Engineer: The target is an ATPase with chaperone activity from Betaproteobacteria, or possibly one domain of it: MSDDCQIFVPPSFVALFVAPGRIKPTAAREHIAERYELCEDLAQMLLETARTQRWSLGITTADTLERIARGLPVSGLDLSEAETRWVMTRLAELLGPGD

The starting binder is an antibody Fv, numbered sequentially along each chain: VH: EVQLVESGGGLVQPGGSLRLSCAASGFTLSDFPINWVRQAPGKGLEWVGEIDTFFGSITTHYAESVKGRFTISRDDSKNSLYLQMNSLKTEDTAVYYCARLPENKKMLGGGEENEGPWGQGTTVTVSS VL: DIVMTQTPLSLSVTPGQPASISCKSSQSIVGFTGKTYLNWVLQKPGQSPQRLIYEVSKRASGVPDRFSGSGSGTDFTLKISRVEAEDVGVYYCMQNSYLTTFGQGTKLEIK

Backbone model:
């Protein structure tokens, strides 16, 4: 049995760690996997917040996503700009078609 | 219908403190980002700071000119927010407004409605 | 810090004539969904600010259709096709794509 615990990291997330003009990541696999788990967990946590805000406030899906997108950079979460964009894209996927 | 009403303005000496209030009606304050904006005599609008809720926690942000001296807080039981102003300077003299960030609401029957109320303002004068 | 720059700062217009106000942002104010968070606010003499235009070109409720907004990227324009006496006041562009910032204001007067 492998002594490593391996998780699948989507190519879209691995690409965050590939420098312009390169094809290989610039960070260790373990680091990328840890960042992926953080970002995916965050998107899943935000999903319930997004559904609740959209329903209770009666606002559009677009405005719900913009509220969350504006909150992430100033929330004190240690996300890069690229990671923030990935989380928001993932959240939009999880919400599905909106308005 | 939706309203914001400021109060608590007055005359204060430099180095003094003052607390402004903003009471909301027709909506729940904790559901929206709320901003303080000020206007010095004869001058334009200047953003002061905001209070919002993110992940169930209160978040606040401030303009550099007031950071460390001003604190925004909220009392959800009274549907009110506050601006605590400490170490006041003469350049803090202004009319202070609270305002809600505008957001599009989905209307019955389709379409959107956008609301962004501003209060009437309360005047703060910092003078020796 | 997103700086909003308005031109002109003062405008004197004969009633019935058009008026145009420019607003430039120091960086993109386009949100995650592609919305552009550019608003125009009017402060009439002795009154609180009130919304005029949101999302670049959408008129707020009750705003006459002689007001129109346009622009993209970092360059935006408010136009009044025929200025009326009730249009006097100070016009501010503002962005709220991130932390809110205002332009300097443009004072509109009737000559």
């Amino acid at each position: 049995m492998s002594d490593d615990c391996q998780i699948f990291v989507p190519p879209s997330f691995v690409a965050l760690f590939v420098a312009p003009g390169r094809i290989k990541p610039t960070a260790a696999r373990e680091h990328i996997a840890e960042r992926y788990e953080l970002c995916e967990d965050l998107a899943q946590m935000l999903l319930e917040t997004a559904r609740t805000q959209r329903w209770s406030l009666g606002i559009t899906t677009a405005d719900t996503l913009e509220r969350i997108a504006r909150g992430l950079p100033v929330s004190g979460l240690d996300l890069s700009e690229a990671e923030t964009r990935w989380v928001m894209t993932r959240l939009a996927e999880l919400l599905g078609p909106g308005d | 219908e939706v309203q914001l009403v400021e109060s608590g303005g007055g005359l204060v000496q430099p180095g003094g403190s003052l607390r402004l209030s903003c009471a909301a009606s027709g909506f729940t304050l904790s559901d929206f980002p709320i901003n303080w904006v000020r206007q010095a005599p004869g001058k334009g609008l200047e953003w002061v700071g905001e209070i919002d809720t993110f992940f169930g926690s209160i978040t606040t942000h401030y303009a550099e000119s007031v950071k460390g001296r001003f604190t925004i807080s909220r009392d959800d039981s009274k549907n009110s927010l506050y601006l605590q102003m400490n170490s006041l300077k003469t350049e803090d003299t202004a009319v202070y407004y609270c305002a809600r960030l505008p957001e599009n609401k989905k209307m019955l029957g389709g379409g959107e409605e956008n609301e962004g109320p501003w209060g009437q303002g309360t005047t703060v004068t910092v003078s020796s | 810090d997103i700086v909003m720059t308005q031109t002109p700062l003062s405008l004197s217009v004969t009633p019935g004539q058009p008026a145009s106000i420019s607003c430039k942002s120091s960086q993109s104010i386009v949100g995650f969904t592609g919305k552009t968070y550019l608003n125009w606010v009017l402060q009439k003499p002795g009154q609180s600010p009130q919304r005029l235009i949101y999302e670049v070109s959408k008129r707020a409720s009750g705003v006459p259709d002689r007001f129109s907004g346009s622009g993209s990227g970092t360059d935006f324009t408010l136009k009044i096709s025929r200025v009326e006496a009730e249009d006097v006041g100070v016009y501010y562009c503002m962005q709220n794509s991130y932390l809110t910032t205002f332009g300097q204001g443009t004072k509109l007067e009737i000559k």

What does the site look like?

Analyst: It is mostly helical. The structures are computed, and every effect on binding we discuss is a prediction rather than a measurement. I label antibody residues heavy or light; unlabelled ones are the target's.

Heavy F54 and heavy F55 in CDR-H2 cover a hydrophobic patch that includes L42, M45, L46, I68 and L72. Nearby, heavy E103 pairs with R67, light K35 pairs with D63, and light T33 hydrogen-bonds to E66. CDR-L1 also reaches M88 and T89, while CDR-L3 meets the loop carrying V74. The best design so far serves as the template for each substitution.

Engineer: What does light F32W do?

Analyst: Light F32, in CDR-L1, rests against L65, M88 and T89, and its backbone hydrogen-bonds to E66. The design is far inferior by the score, so the start remains the template. No reliable pose emerges, which leaves the cause unclear.

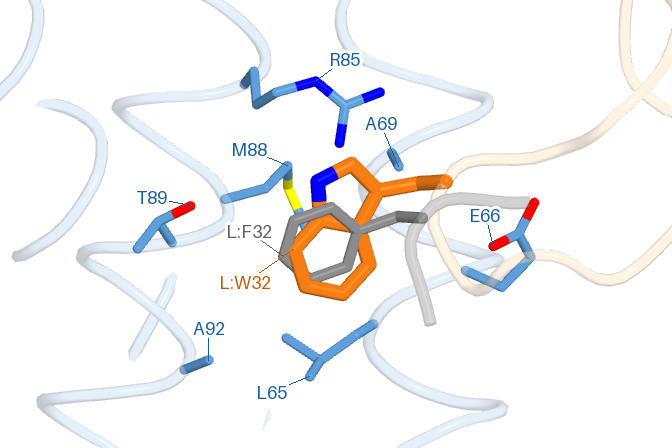
Light F32W near target L65, E66, M88 and T89, with the old side chain gray, the new one orange and target residues blue. In every panel, a dashed line is a polar contact in that particular model; the text counts only contacts that most of the models share.

Engineer: And heavy D31K/F32Y?

Analyst: Both original CDR-H1 residues touch L57, and the backbone of heavy D31 hydrogen-bonds to R67. The pair is expected to hurt and is dropped. The pose is uncertain. A lysine near R67 might be repelled, but neither substitution is tested alone.

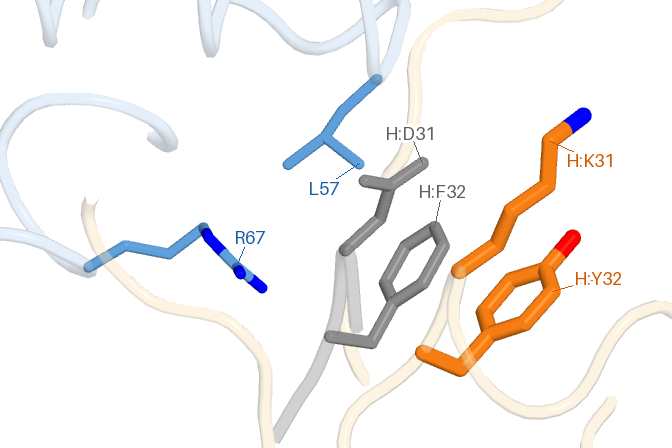
Heavy D31K/F32Y with target L57 and R67.

Engineer: How does light Y98V fare?

Analyst: Light Y98, in CDR-L3, lies against V74. This design is superior by the score and becomes the template. The valine only grazes V74, but light L99 now packs there and heavy M107 reaches I59, while contacts with G58, T60 and L65 are lost elsewhere. The smaller side chain may let the antibody settle differently.

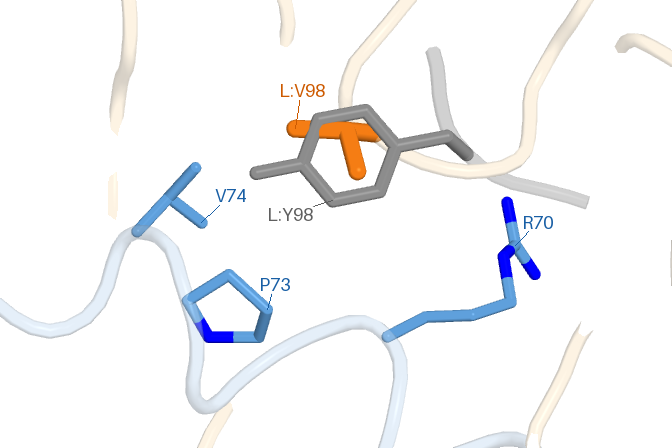
Light Y98V beside target R70, P73 and V74.

Engineer: What about heavy F55M?

Analyst: In this template, heavy F55 packs only against L46. Methionine is expected to help, and it is carried forward. It touches L42, M45 and L46, and heavy E103 gains a salt bridge to R70. A flexible hydrophobic chain probably follows this helix surface better than a rigid ring.

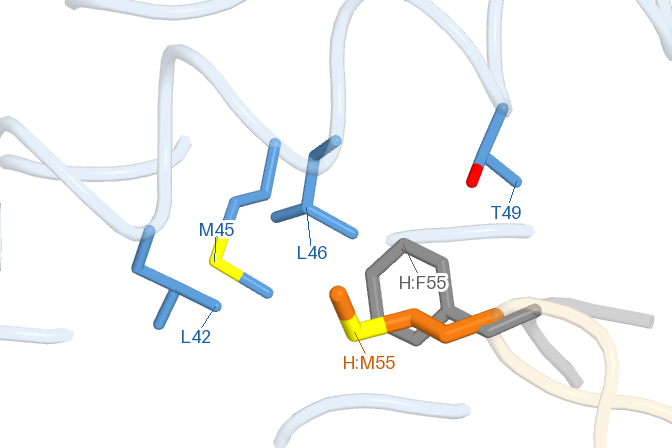
Heavy F55M with target L42, M45, L46 and T49.

Engineer: Suppose heavy D52R/light F32W go in together.

Analyst: Heavy D52, in CDR-H2, just brushes R67. Light F32 here contacts L65, A69, M88 and T89, with its backbone bond to E66. By the score the combination is superior, so both join the template.

Light W32 keeps those contacts except L65 and adds R85. Heavy R52 lightly touches R70, G71 and V74. The backbone of light S97 now bonds to R70, and light V98 packs against P73 and V74. Since this tryptophan is expected to hurt in the starting design, its effect seems to depend on its surroundings, and neither substitution can take the credit alone.

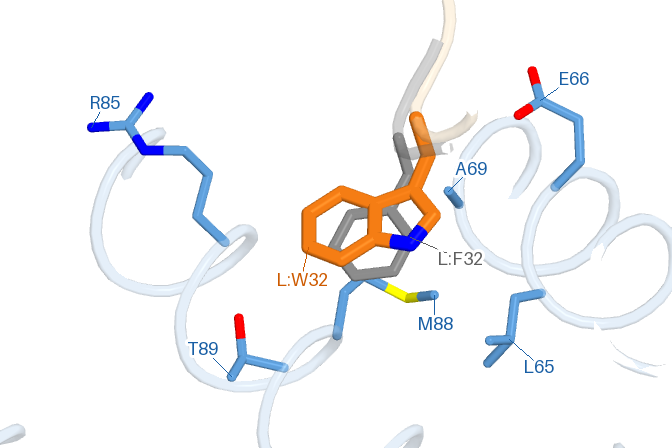
Light F32W among target L65, E66, A69, R85, M88 and T89.

Engineer: What if light V98Y restores the tyrosine?

Analyst: Light V98 sits against P73 and V74. The reversal is inferior by the score, and valine stays. Tyrosine touches the same residues and heavy R52 packs against V74, but light S97 loses its backbone bond to R70. The ring may shift this version of the loop.

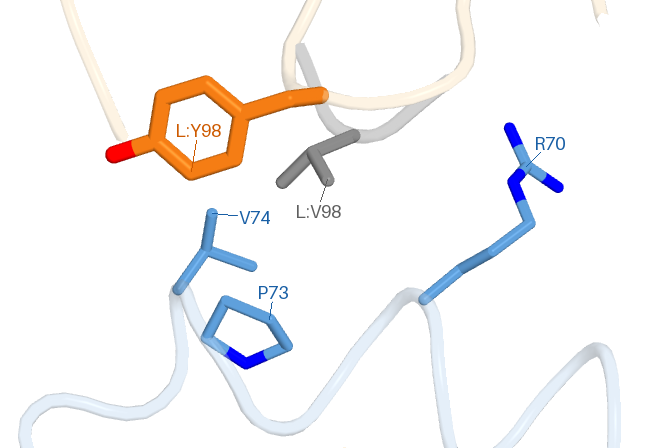
Light V98Y with target R70, P73 and V74.

Engineer: How about heavy F54T/K106Y?

Analyst: Heavy F54 nestles among I68, G71, L72 and S75. Heavy K106, in CDR-H3, uses its backbone to bond with D63 and the backbone of T60. Changing both is expected to hurt badly, and neither is kept. There is no dependable pose; losing the phenyl ring's packing is a plausible cause, though this design cannot separate the two.

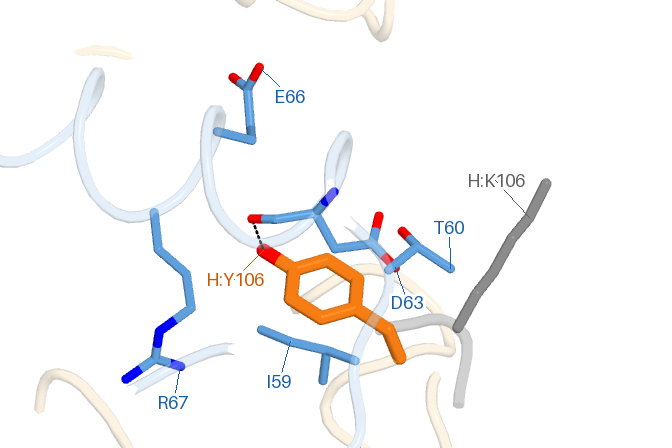
Heavy K106Y near target I59, T60, D63, E66 and R67.

Engineer: What happens with light S97L?

Analyst: Light S97 contributes that backbone bond to R70. The design is about level by the score, so the template stands. Leucine packs against R70 in place of the bond, while light V98 loses P73 and V74. The gain and losses may cancel.

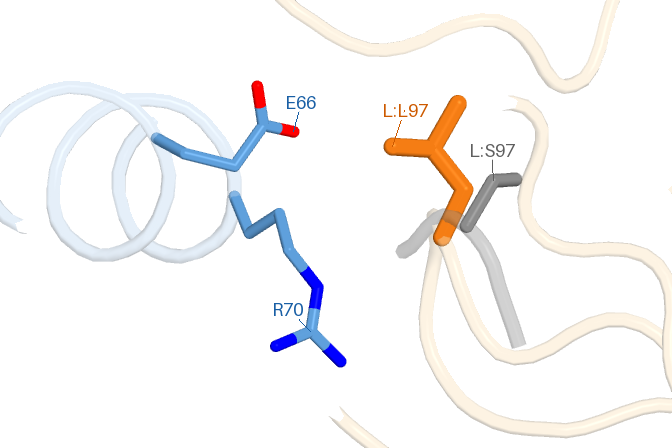
Light S97L beside target E66 and R70.

Engineer: And heavy F54D?

Analyst: It replaces the ring lying against I68, G71, L72 and S75. The result is far inferior by the score and is set aside. Aspartate only skims Q53 and G71, heavy M55 trades L42 and M45 for L72, and light S97 loses its bond to R70. A short, charged side chain is probably ill suited to this nonpolar surface.

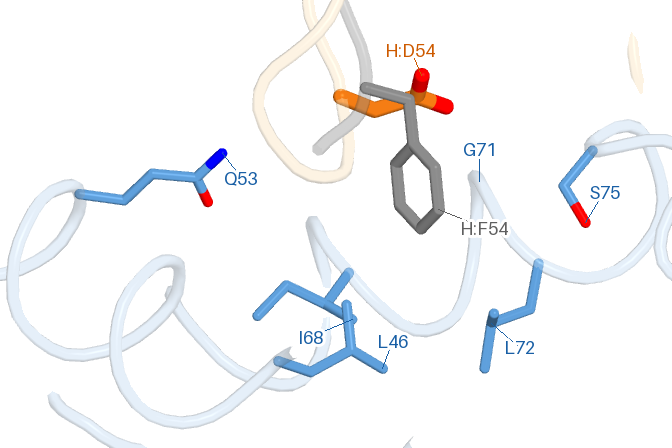
Heavy F54D with target Q53, I68, G71, L72 and S75.

Engineer: What does light W32V give?

Analyst: Light W32 spans A69, R85, M88 and T89 and bonds to E66 through its backbone. Valine is expected to hurt greatly, so tryptophan remains. The new residue touches A69, T84 and R85 but misses M88, T89 and E66, and contacts with I59, R70 and V74 disappear elsewhere. It seems too small to replace an aromatic ring here.

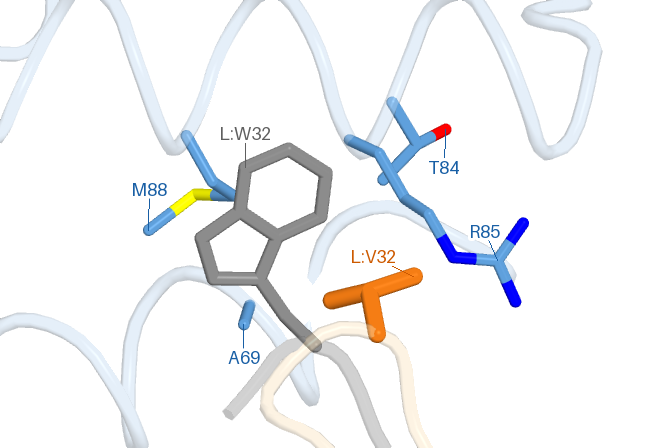
Light W32V near target A69, T84, R85 and M88, with the old binder laid onto the new pose.

Engineer: Take heavy E103D/light N96Y.

Analyst: Heavy E103, in CDR-H3, forms salt bridges with R67 and R70, and the backbone of light N96, in CDR-L3, bonds to R70. This design is far inferior by the score and is not adopted. The pose changes, and neither new residue holds a steady contact. Aspartate may be too short to bridge the arginines, or tyrosine too bulky for its loop, or both.

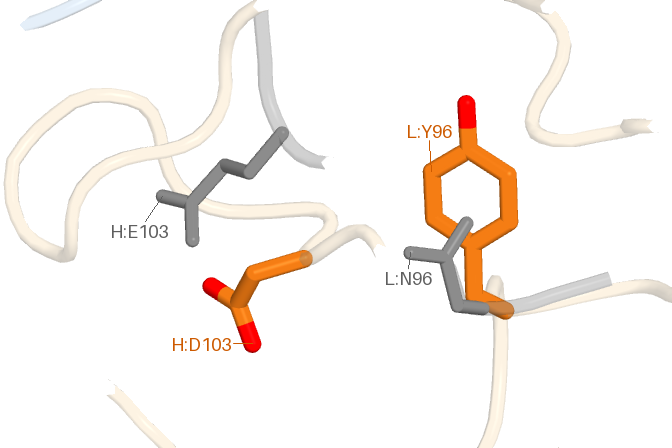
Heavy E103D/light N96Y, with the old binder laid onto the new pose and no target residue close enough to draw.

Engineer: What about heavy F32L?

Analyst: Heavy F32 makes only glancing contact with R67. Leucine is expected to hurt severely, and phenylalanine is retained. The glancing contact persists, but the backbone bonds from heavy D31 to R67 and light S97 to R70 vanish, as does light V98's packing against V74. The direct contact does not explain this; perhaps the ring supports the antibody's own loops.

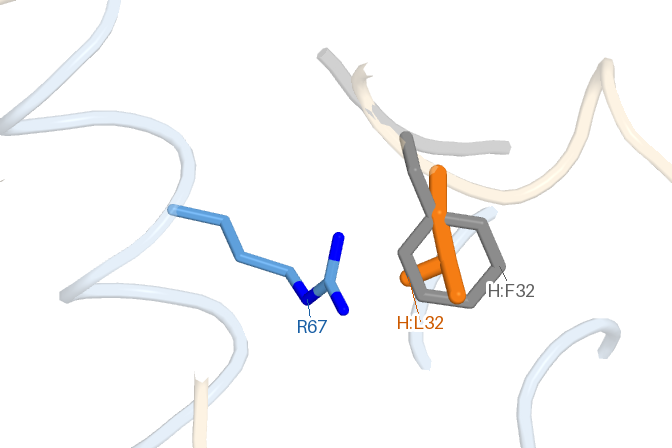
Heavy F32L beside target R67.

Engineer: And heavy K106N?

Analyst: Heavy K106 holds T60 and D63 through its backbone. Little change is expected, and the template keeps lysine. Asparagine preserves both bonds and adds a side-chain hydrogen bond to D63. That addition may merely replace a bond to water.

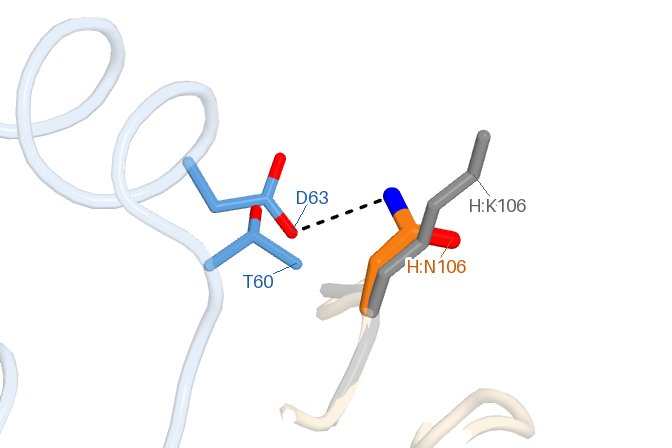
Heavy K106N with target T60 and D63.

Engineer: How does light S97L/V98Y compare?

Analyst: In the template, the backbone of light S97 bonds to R70, and light V98 touches P73 and V74. The pair is superior by the score and becomes the new template. Light L97 keeps the backbone bond, while light Y98 lies against R70 and P73.

On the same template, leucine alone is neutral and tyrosine alone is inferior, and each loses that bond. Together they apparently let the loop hold it while laying a ring against the arginine.

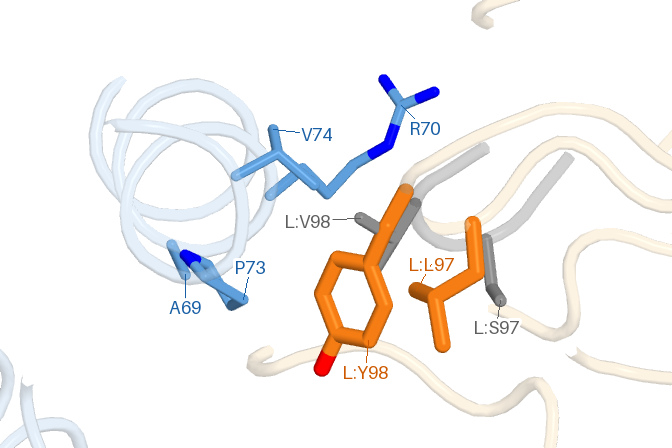
Light S97L/V98Y near target A69, R70, P73 and V74.

Engineer: What comes of heavy K105L/G110D?

Analyst: Both are in CDR-H3. Heavy K105 touches I59 and sits near the like charge of R67, while heavy G110 has no stable contact. The score is essentially unchanged, so neither is carried forward. Leucine packs against I59, D63 and R67, and the aspartate finds no steady partner. The contacts do not explain why removing an apparent repulsion brings no gain, though the substitutions could offset each other.

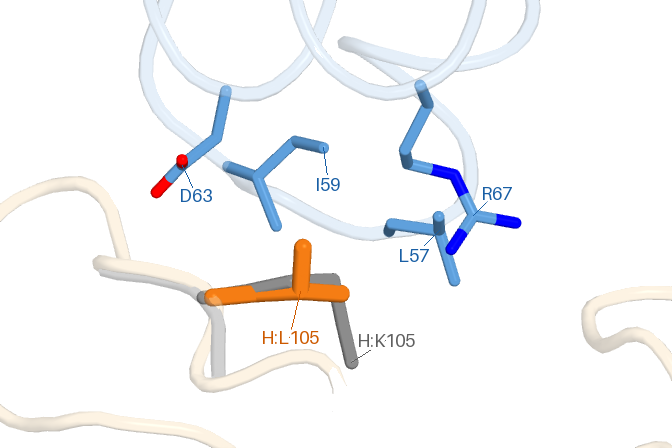
Heavy K105L with target L57, I59, D63 and R67.

Engineer: What about light Y37K?

Analyst: Light Y37, in CDR-L1, hydrogen-bonds to E66 and packs against E66 and R70. Lysine is far inferior by the score, so tyrosine stays. The lysine touches E66 and forms a salt bridge with it, but puts a positive charge beside R70. A neutral ring with a hydroxyl probably suits these adjacent, opposite charges better.

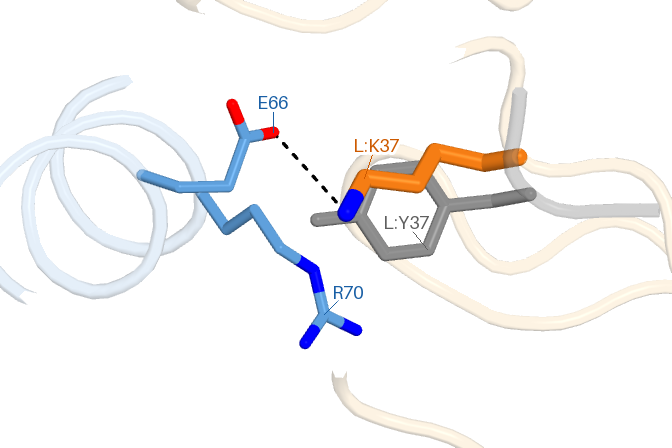
Light Y37K beside target E66 and R70.

Engineer: And light K35I?

Analyst: Light K35, in the same loop, forms a salt bridge with D63. The substitution is expected to hurt and is left out. Isoleucine merely brushes E66. Heavy M107 loses I59, and heavy K105 is no longer close to R67. The missing salt bridge is the likeliest cost.

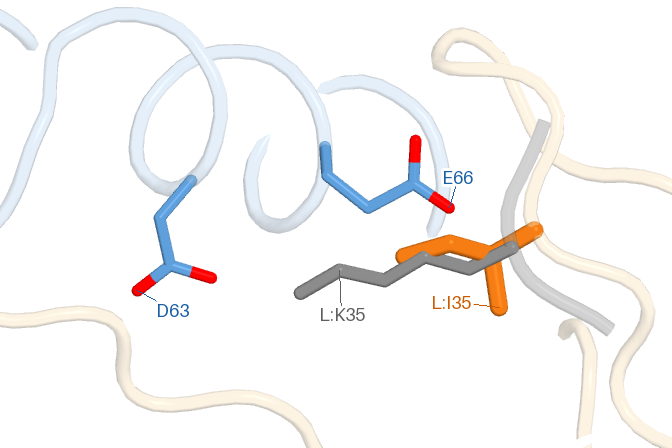
Light K35I with target D63 and E66.

Engineer: Which design ranks highest overall?

Analyst: The one carrying heavy D52R/F55M and light F32W/S97L, with light Y98 as in the start. It is far superior to the starting design by the score, and its interface is predicted with confidence: VH: EVQLVESGGGLVQPGGSLRLSCAASGFTLSDFPINWVRQAPGKGLEWVGEIRTFMGSITTHYAESVKGRFTISRDDSKNSLYLQMNSLKTEDTAVYYCARLPENKKMLGGGEENEGPWGQGTTVTVSS VL: DIVMTQTPLSLSVTPGQPASISCKSSQSIVGWTGKTYLNWVLQKPGQSPQRLIYEVSKRASGVPDRFSGSGSGTDFTLKISRVEAEDVGVYYCMQNLYLTTFGQGTKLEIK

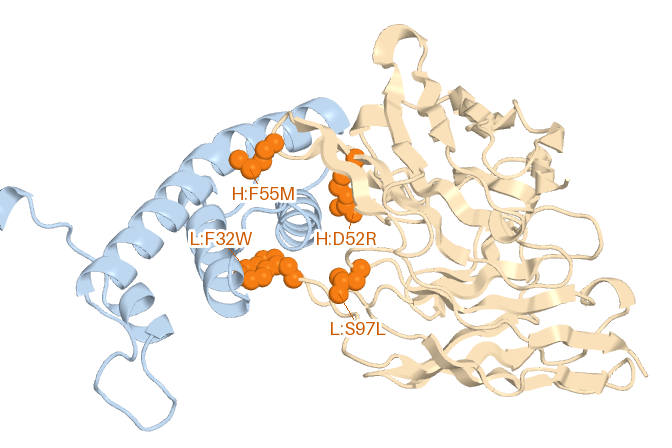
The whole final complex, with the target pale blue, the binder pale orange and side chains that differ from the start as orange spheres.

Engineer: So what does this target want from a binder?

Analyst: The predictions favor hydrophobic packing around a well-matched charged helix. For packing, they prefer phenylalanine at heavy 54 against I68 and L72, flexible methionine at heavy 55 along L42, M45 and L46, and an aromatic ring at light 32 over M88 and T89. Tryptophan there is favored only in the later background that includes heavy R52.

For the charged residues, they favor glutamate at heavy 103 bridging R67 and R70, lysine at light 35 facing D63, and tyrosine at light 37 against E66 and R70. Light L97 and light Y98 are favored as a pair, keeping the backbone bond to R70. Heavy 106, which bonds through its backbone, accepts lysine or asparagine.

They argue against aspartate at heavy 54, a positive charge at light 37, losing the salt bridge to D63, and aliphatic replacements for the ring at position 32 of either chain, even though the heavy-chain ring hardly meets the target.